# A minibinder against UPF0235 protein HZB57_06975

The starting design is a helical minibinder of 93 residues that sits against loops and neighboring strands of its target, UPF0235 protein HZB57_06975 from Pseudomonadota. However plausible they look, the structures and binding effects described here are computed, not measured.

Target sequence: MNTSESRWYHWDGADLILAVHLQPRARQDEIVGAHGDRLKIRITAPPVDGKANAHLIRFLAATCGVATSAVELLAGTSGRDKRVRIRAPRQLPPPLPPQPNP

Starting design: SDREAVQRFVRRNARNDDDIIELLKGAVDEEWRENGLPEDAEYDDDLWRAFGSMFEAFQYARRGDFDAARRIIERMPNIPRELRELRRVIRNA

Structure prediction before any mutation:
């Protein structure tokens, strides 16, 4: 099977594109791991889309060592499934394998 | 009256966004506890969307705009069991 079709991420040049499944009301923010074709992330924010989206953006920016302006929500403004662009991440979220800087 | 009782409920329990979030979270937690769901049970899409709609409805109710609050809950296509009682609170106002 083509691994890119089953992966929760892909690269668009230097940008990392993530398919994310959010679990709200967590005691702490954490990346749980791959779950099907999505990266499961627990967040402390409530399941209120504006709050959840803003929190996810801040969490991923911190995780990837970039400014929040480098993280863009591409899809899933409502609901628990999101698609996110992270511009030129300086650190990669586990369990993503290391990749040479493009 | 029923309206005055609902208005007092909203003023007491939904004074700000954090109060509304705790009110809705509490209703979900109580329903899950009563049905034996695990502590780490997940919100499905319906519950997530309903939570957001109820949050918005209570924001309007806090401001005294019960007509807007009712319009929001009446546009919800499916009310999850967890939030059904709180939806009735808005409807009765």
């Amino acid at each position: 099977m083509n691994t890119s079709e089953s992966r929760w991420y892909h690269w668009d040049g230097a940008d990392l594109i993530l398919a994310v499944h959010l679990q709200p009301r967590a005691r702490q923010d954490e990346i749980v791991g791959a779950h099907g074709d999505r990266l499961k992330i627990r967040i402390t924010a409530p399941p209120v889309d504006g709050k959840a989206n803003a929190h996810l953006i801040r969490f991923l920016a911190a995780t990837c060592g970039v400014a929040t302006s480098a993280v863009e929500l591409l899809a899933g403004t409502s609901g628990r499934d999101k698609r996110v662009r992270i511009r030129a991440p300086r650190q990669l979220p586990p369990p993503l394998p290391p990749q040479p800087n493009p | 009256s029923d309206r005055e009782a609902v208005q007092r409920f909203v003023r007491r329990n939904a004074r700000n966004d954090d109060d509304i979030i705790e009110l809705l979270k509490g209703a979900v937690d109580e329903e899950w506890r009563e049905n034996g769901l695990p502590e780490d049970a997940e919100y499905d899409d319906d519950l997530w969307r309903a939570f957001g709609s109820m949050f918005e409805a209570f924001q309007y109710a806090r401001r005294g705009d019960f007509d807007a609050a009712r319009r929001i809950i009446e546009r919800m296509p499916n009310i999850p069991r967890e939030l059904r009682e709180l939806r009735r609170v808005i409807r009765n106002a």

Binder helix 3 places Trp48 among target Leu22, Pro24, Pro47, Ala52, Gly79 and Arg80, with a hydrogen bond to target Asp49. On the same helix, Phe51 covers target Pro47 and Val48, Phe55 also meets that valine, and Asp45 forms a salt bridge with target Arg80.

On binder helix 2, Ile21 rests against target Pro46 and Lys51, while Lys25 and Asp29 both meet target Arg25. The loop between these helices adds contacts through Asp40, Glu42 and Tyr43.

Each variant below makes substitutions in the current lead, meaning the best binder design up to that point.

## The rim around target Val48 and Arg25

What happens with A41W in the binder's loop and F55H on helix 3? The pair is computed to be favorable. Binder His55 keeps the phenylalanine's contact with target Val48, and Trp41 grazes target Gln23, where alanine had no stable contact. Elsewhere, binder Asp17 gains a salt bridge with target Lys51. That bridge may contribute, but neither substitution can be credited alone. Both are carried forward in the new current lead.

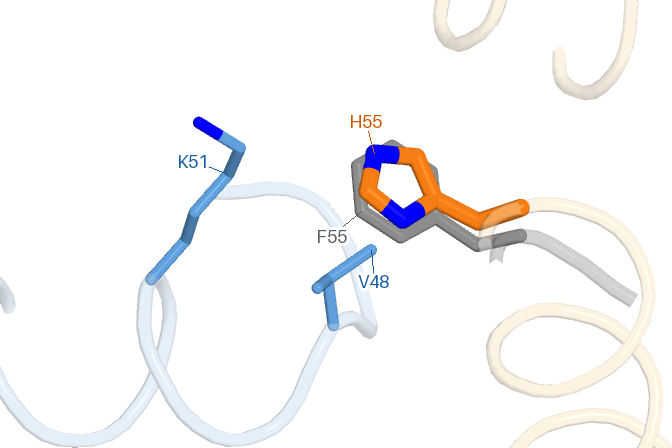
F55H beside target Val48 and Lys51, with the old side chain in gray, the new one in orange and target residues in blue. Dashes in these pictures mark polar contacts in a single prediction; the text counts only contacts that most of the models share.

How does the lead respond to D17R and K25L on helix 2, plus D44K in the loop? It becomes far less likely to bind, by the model, and has no reliable placement on the target. In the lead, binder Asp17 pairs with target Lys51 and binder Asp44 brushes target Arg80. Making both positive plausibly creates repulsion, outweighing any relief from removing the lysine beside target Arg25.

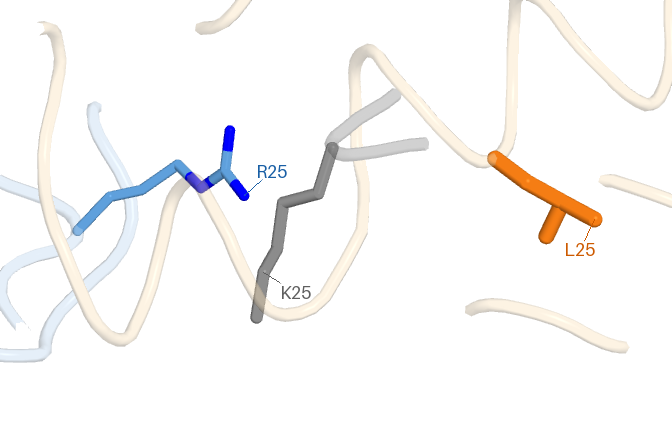
K25L near target Arg25, overlaid on the earlier pose.

What comes of combining K25E with W48D on helix 3? The variant is a much poorer predicted binder, and its position is uncertain. Glutamate could in principle pair with target Arg25. However, a small, charged aspartate cannot cover the surface that binder Trp48 occupies around target Leu22, Pro24 and Pro47, which makes the missing ring the likelier cause.

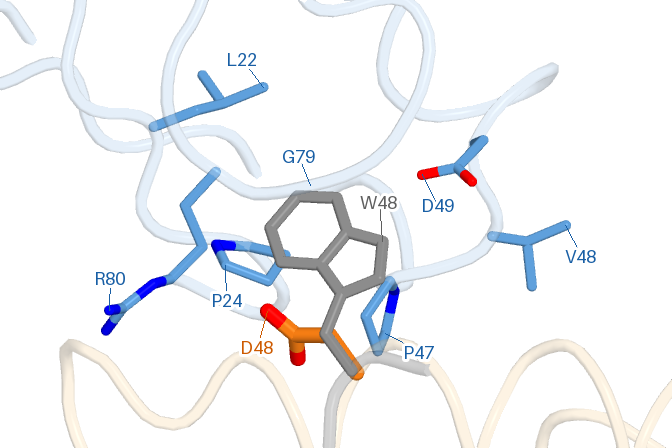
W48D on the earlier pose, among target Leu22, Pro24, Pro47, Asp49 and Arg80.

## The surface around target Pro47 and Arg80

How do E42T and Y43Q in the loop fare alongside H55I? They are expected to hurt badly, and the model cannot settle on a complex. In the lead, binder Glu42 hydrogen-bonds to target His21, while binder Tyr43 lies across target Pro24, Arg25 and Pro47. Threonine has less reach and glutamine has no aromatic face, so both contacts may suffer. The effect of isoleucine beside target Val48 cannot be separated out.

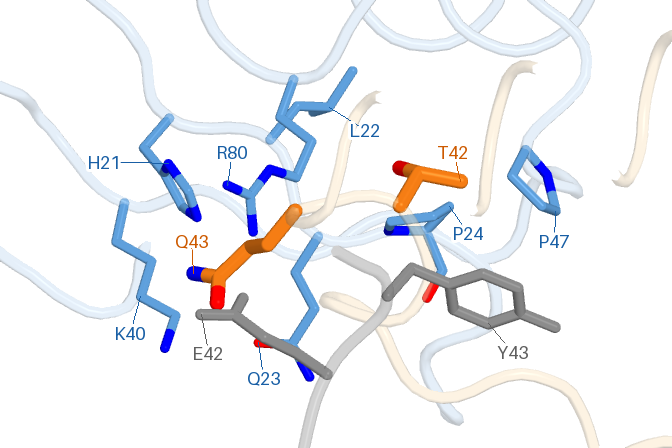
Y43Q and E42T on the earlier pose, near target His21, Gln23, Pro24 and Pro47.

What if D29A on helix 2 accompanies D45H and F51Y on helix 3? The set is computed to be strongly unfavorable, with no dependable bound arrangement. It removes the two carboxylates that pair with target Arg25 and Arg80, and adds a hydroxyl to the ring covering target Pro47 and Val48. Lost charge pairing is a reasonable explanation, though burying that hydroxyl could also be costly.

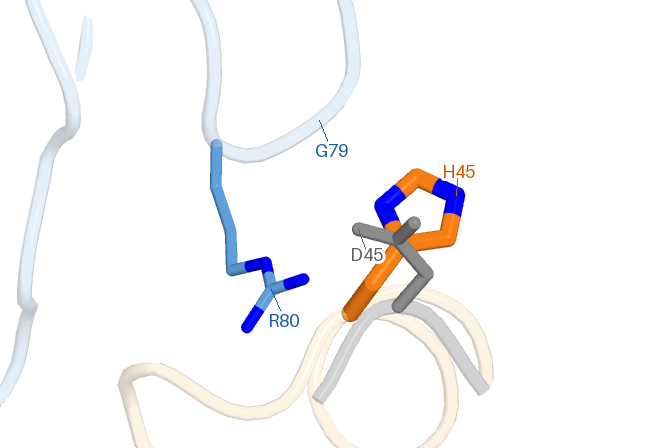
D45H beside target Gly79 and Arg80, overlaid on the earlier pose.

Where do D29E, D44E and F51V take the design? By the model, it is much less likely to bind, and its docking is uncertain. Both acids keep their charge, although extra length could disturb the salt bridge from binder position 29 to target Arg25. Valine is much smaller than phenylalanine and probably leaves target Pro47 and Val48 less well covered.

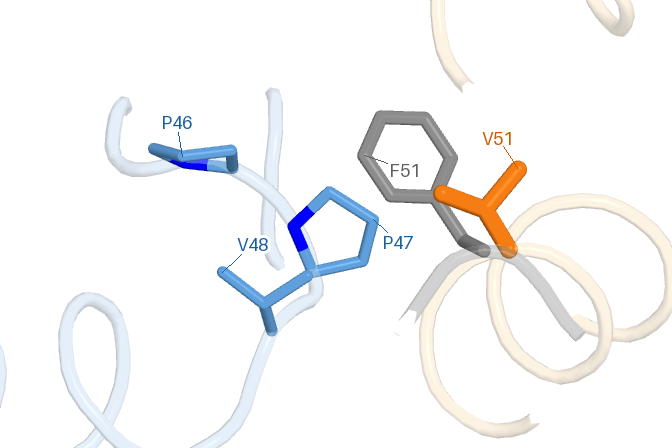
F51V beside target Pro46, Pro47 and Val48.

## The edge near target Val48 and Lys51

What is the effect of K25L together with H55E? This is a far poorer predicted binder, with no trustworthy pose. Leucine removes a like charge beside target Arg25, but glutamate replaces the binder ring that rests on target Val48. A carboxylate may be poorly suited to that nonpolar neighbor, although K25L is not tested alone and could share responsibility.

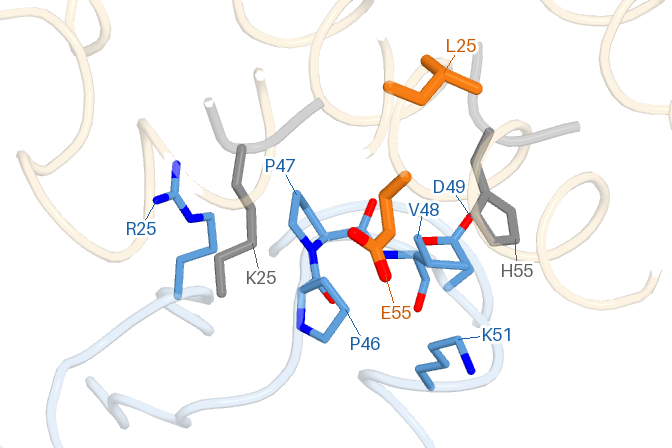
H55E and K25L on the earlier pose, with target Arg25, Val48, Asp49 and Lys51.

How do D17K and I21V, a turn apart on helix 2, affect the lead? Together they are expected to hurt greatly, and no clear binding mode emerges. Lysine turns the acidic partner of target Lys51 into a like charge, while valine trims a carbon from the side chain touching target Pro46 and Lys51. The same patch may thus lose both attraction and packing.

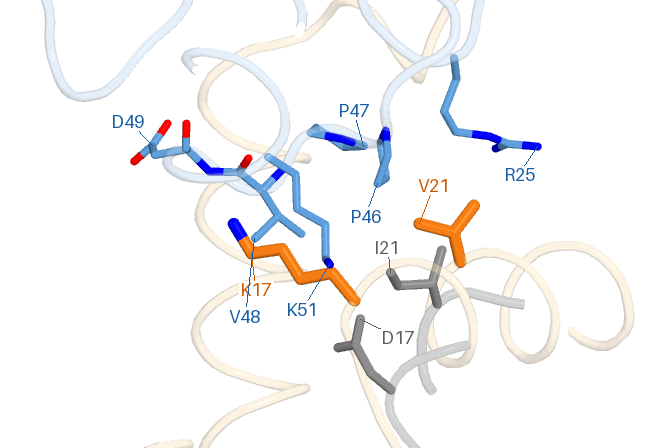
I21V and D17K on the earlier pose, near target Pro46 and Lys51.

## The binder's loop and the start of helix 3

What follows from Y43W, D44N and F51V? The model rates binding as much less likely and leaves the binder's position in doubt. Tryptophan is aromatic, but it is bulkier than binder Tyr43, which fits against target Pro24 and Pro47 and hydrogen-bonds to target Arg25. Asparagine removes a charge near target Arg80. Valine again replaces binder Phe51, so the loss cannot be assigned to the loop alone.

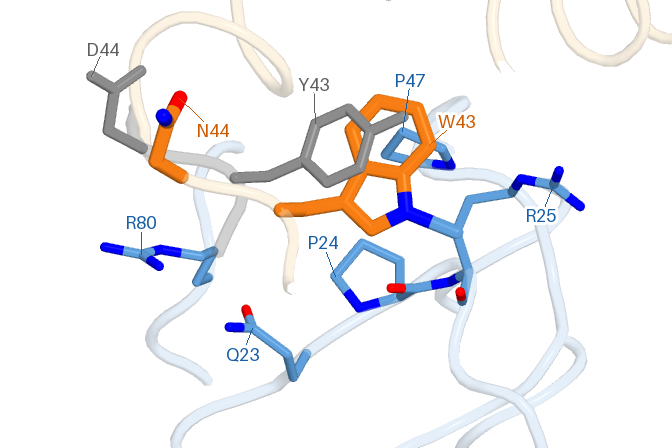
Y43W and D44N near target Gln23, Pro24, Arg25, Pro47 and Arg80.

And if helix 3 receives D45F and F51I? These substitutions are computed to be highly unfavorable, giving no convincing complex. Phenylalanine cannot replace the salt bridge from binder Asp45 to target Arg80, and isoleucine lacks the flat face that binder Phe51 presents to target Pro47 and Val48. Nonpolar surface alone appears to be a poor exchange for matched charge and shape.

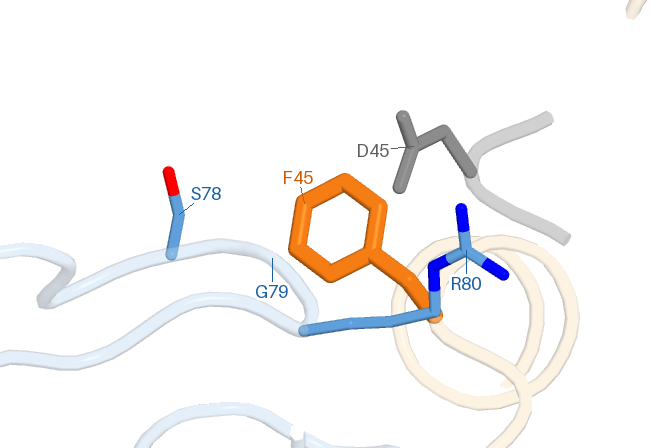
D45F on the earlier pose, beside target Ser78, Gly79 and Arg80.

What do the acidic replacements D29E, E42D and Y43D produce? The result is a much poorer predicted binder that the model cannot place securely. Two substitutions only alter the reach of acids facing target Arg25 and His21. The third strips away the binder's ring over target Pro24 and Pro47. That is the most drastic chemical change and a plausible cause, even with arginines nearby to attract an acid.

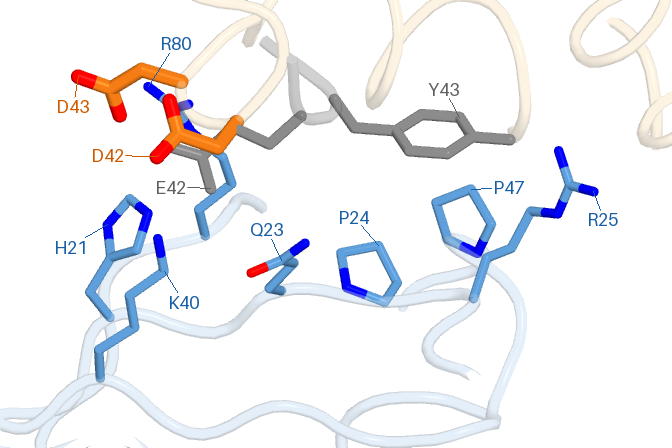
Y43D and E42D on the earlier pose, near target His21, Pro24, Arg25 and Pro47.

## Helix 2 and the target's basic residues

How does the design fare with K25Y, W41A and, on helix 4, F66A? It is far more likely to bind, by the model, and becomes the current lead with all three substitutions. Binder Lys25 held a positive charge against target Arg25. Tyrosine keeps the contact without the repulsion and also reaches target Pro46 and Pro47, whose rings suit an aromatic partner.

Returning binder position 41 to alanine gives up only a glancing contact, and position 66 has no lasting target contact before or after. Binder Glu42 loses its hydrogen bond to target His21. The tyrosine is the most evident explanation for the gain, though it is not isolated.

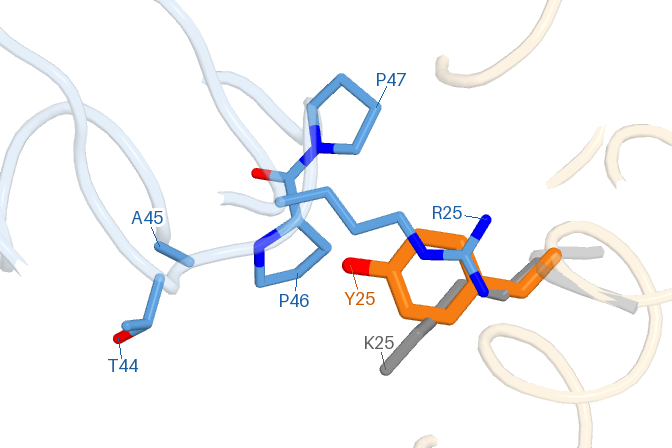
K25Y with target Arg25, Thr44, Ala45, Pro46 and Pro47.

What happens when this lead takes D17L, E39D and D44A? The combination is expected to hurt severely, and the pose becomes unreliable. Leucine cannot keep the salt bridge to target Lys51, and alanine removes an acid at the fringe of target Arg80. Binder Glu39 pairs with target Arg27 in the lead, and aspartate may fall short of it. Several peripheral attractions could therefore weaken at once.

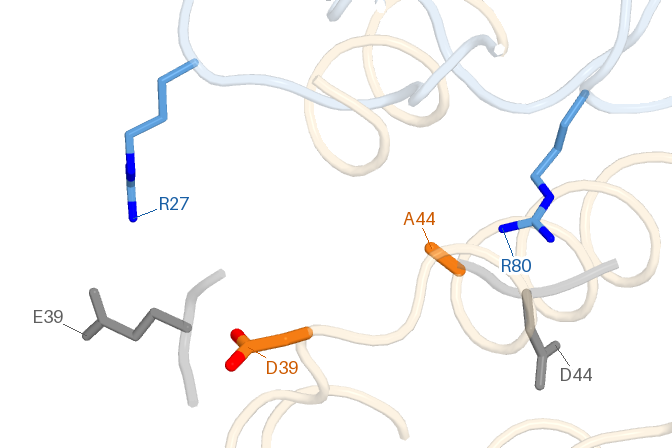
E39D and D44A on the earlier pose, with target Arg27 and Arg80.

What about I21E, D45W and F51N? The variant is computed to be very unfavorable and lacks a well-defined position on the target. Binder Ile21 and Phe51, which cover the target's Pro46 to Val48 stretch, both turn polar, while the acid paired with target Arg80 becomes a bulky ring. Each replacement appears mismatched to its surroundings, but their shares of the loss are unknown.

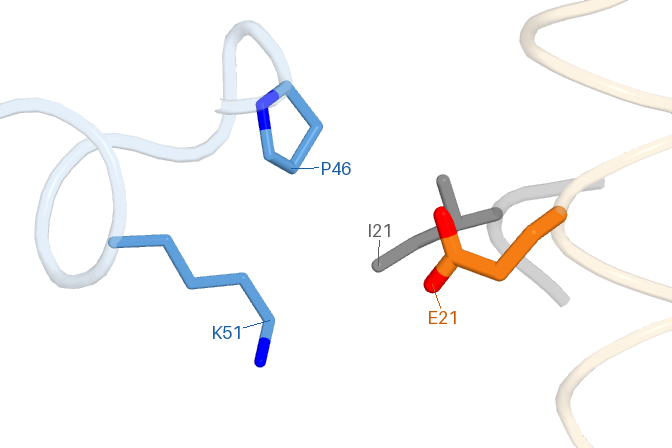
I21E beside target Pro46 and Lys51, overlaid on the earlier pose.

## The strands bearing target His21 and Lys40

How do I21T, E42A and Y43R play out? Binding becomes far less likely, by the model, with no credible docking. Threonine offers less nonpolar surface to target Pro46, and alanine gives up the salt bridge that binder Glu42 makes with target Lys40. Arginine replaces the tyrosine ring with a positive group near target Arg25 and Arg80, where repulsion could add to the lost packing.

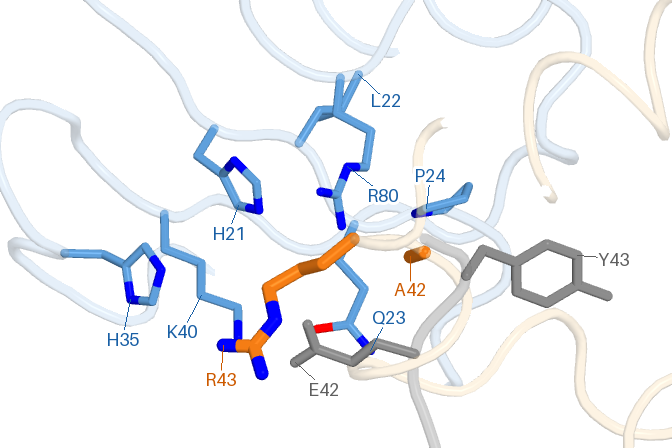
Y43R and E42A on the earlier pose, near target Gln23, Pro24, Lys40 and Arg80.

What results from N35Q on helix 2, E42D in the loop and F58L on helix 3? This variant is a better predicted binder and takes over as the current lead. Binder Asp42 keeps the contact with target Gln23 and the salt bridge to target Lys40, and restores the hydrogen bond to target His21. Binder positions 35 and 58 make no persistent target contact in either form.

Nearby contacts shift too. Binder Asp40 regains a backbone hydrogen bond to target Gln23, and binder Asp45 settles against target Arg80, though close to the like charge of target Asp81. Binder Tyr25 loses touch with target Pro47, as does binder Tyr43 with target Arg25. The shorter acid may seat the loop better in this setting, but indirect effects of the other two substitutions remain possible.

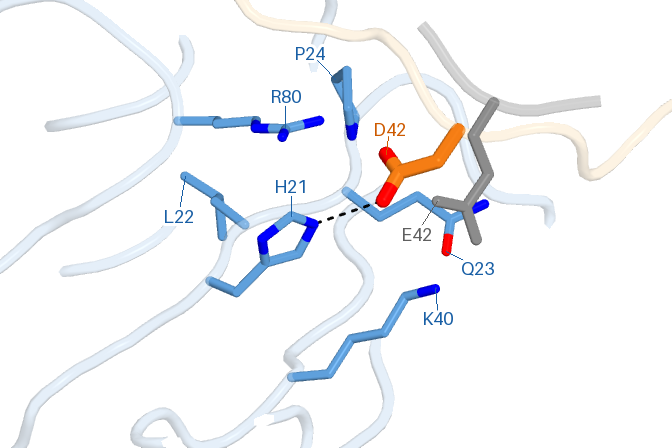
E42D with target His21, Gln23 and Lys40.

How does the lead respond to D29Y with D42S? The pair is expected to hurt substantially, leaving the complex poorly defined. Both binder acids disappear, and with them the capacity for salt bridges to target Arg25 and Lys40. Tyrosine and serine can form hydrogen bonds, but their neutral hydroxyls apparently do not make up for losing both charges.

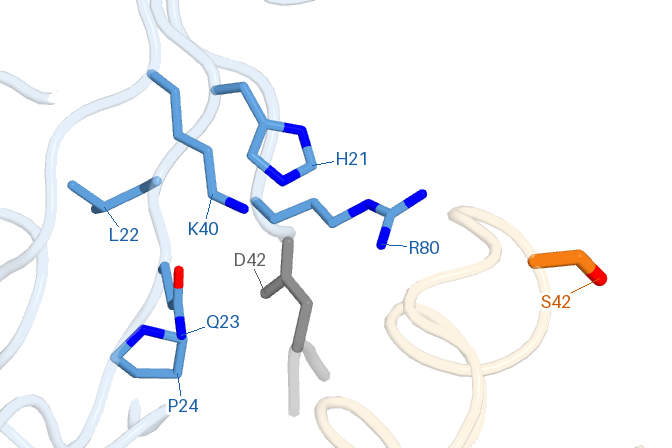
D42S on the earlier pose, near target His21, Gln23 and Lys40.

## The whole interface

The best design overall is the variant made with N35Q, E42D and F58L, which also carries F55H, K25Y and F66A. It is a far better predicted binder than the starting design, and its interface is modelled with confidence.

Final design: SDREAVQRFVRRNARNDDDIIELLYGAVDEEWREQGLPEDADYDDDLWRAFGSMHEALQYARRGDADAARRIIERMPNIPRELRELRRVIRNA

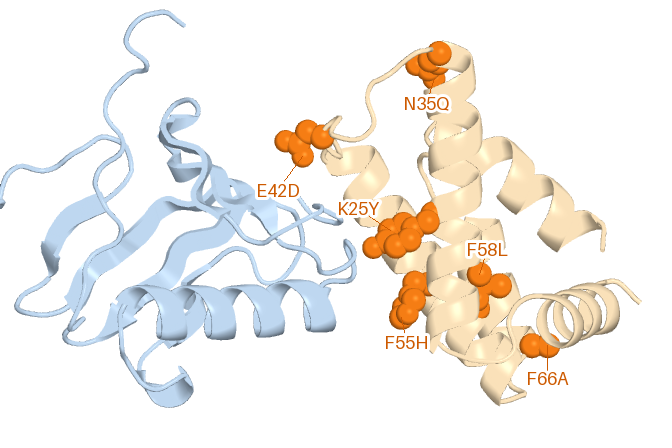
The final complex, with the target in pale blue, the binder in pale orange and side chains that differ from the start as orange spheres.

The predictions favor a binder that covers the target's proline-rich loops with rings and nonpolar side chains. Binder Trp48 makes the broadest contact, supported by Tyr43 over target Pro24 and Pro47, Phe51 over target Pro47 and Val48, and Ile21 against target Pro46. The best design also has tyrosine at position 25, beside target Arg25, and histidine at 55, beside target Val48.

Around this center, the predictions favor acids facing the target's basic residues: binder Asp17 with target Lys51, Asp29 with target Arg25, Glu39 with target Arg27, Asp42 with target Lys40, and Asp45 with target Arg80.

They argue against shrinking the central aromatic residues, putting charges in their place, and neutralizing or reversing the surrounding acids. Since every variant combines substitutions, the support for this overall pattern is stronger than for any single residue choice.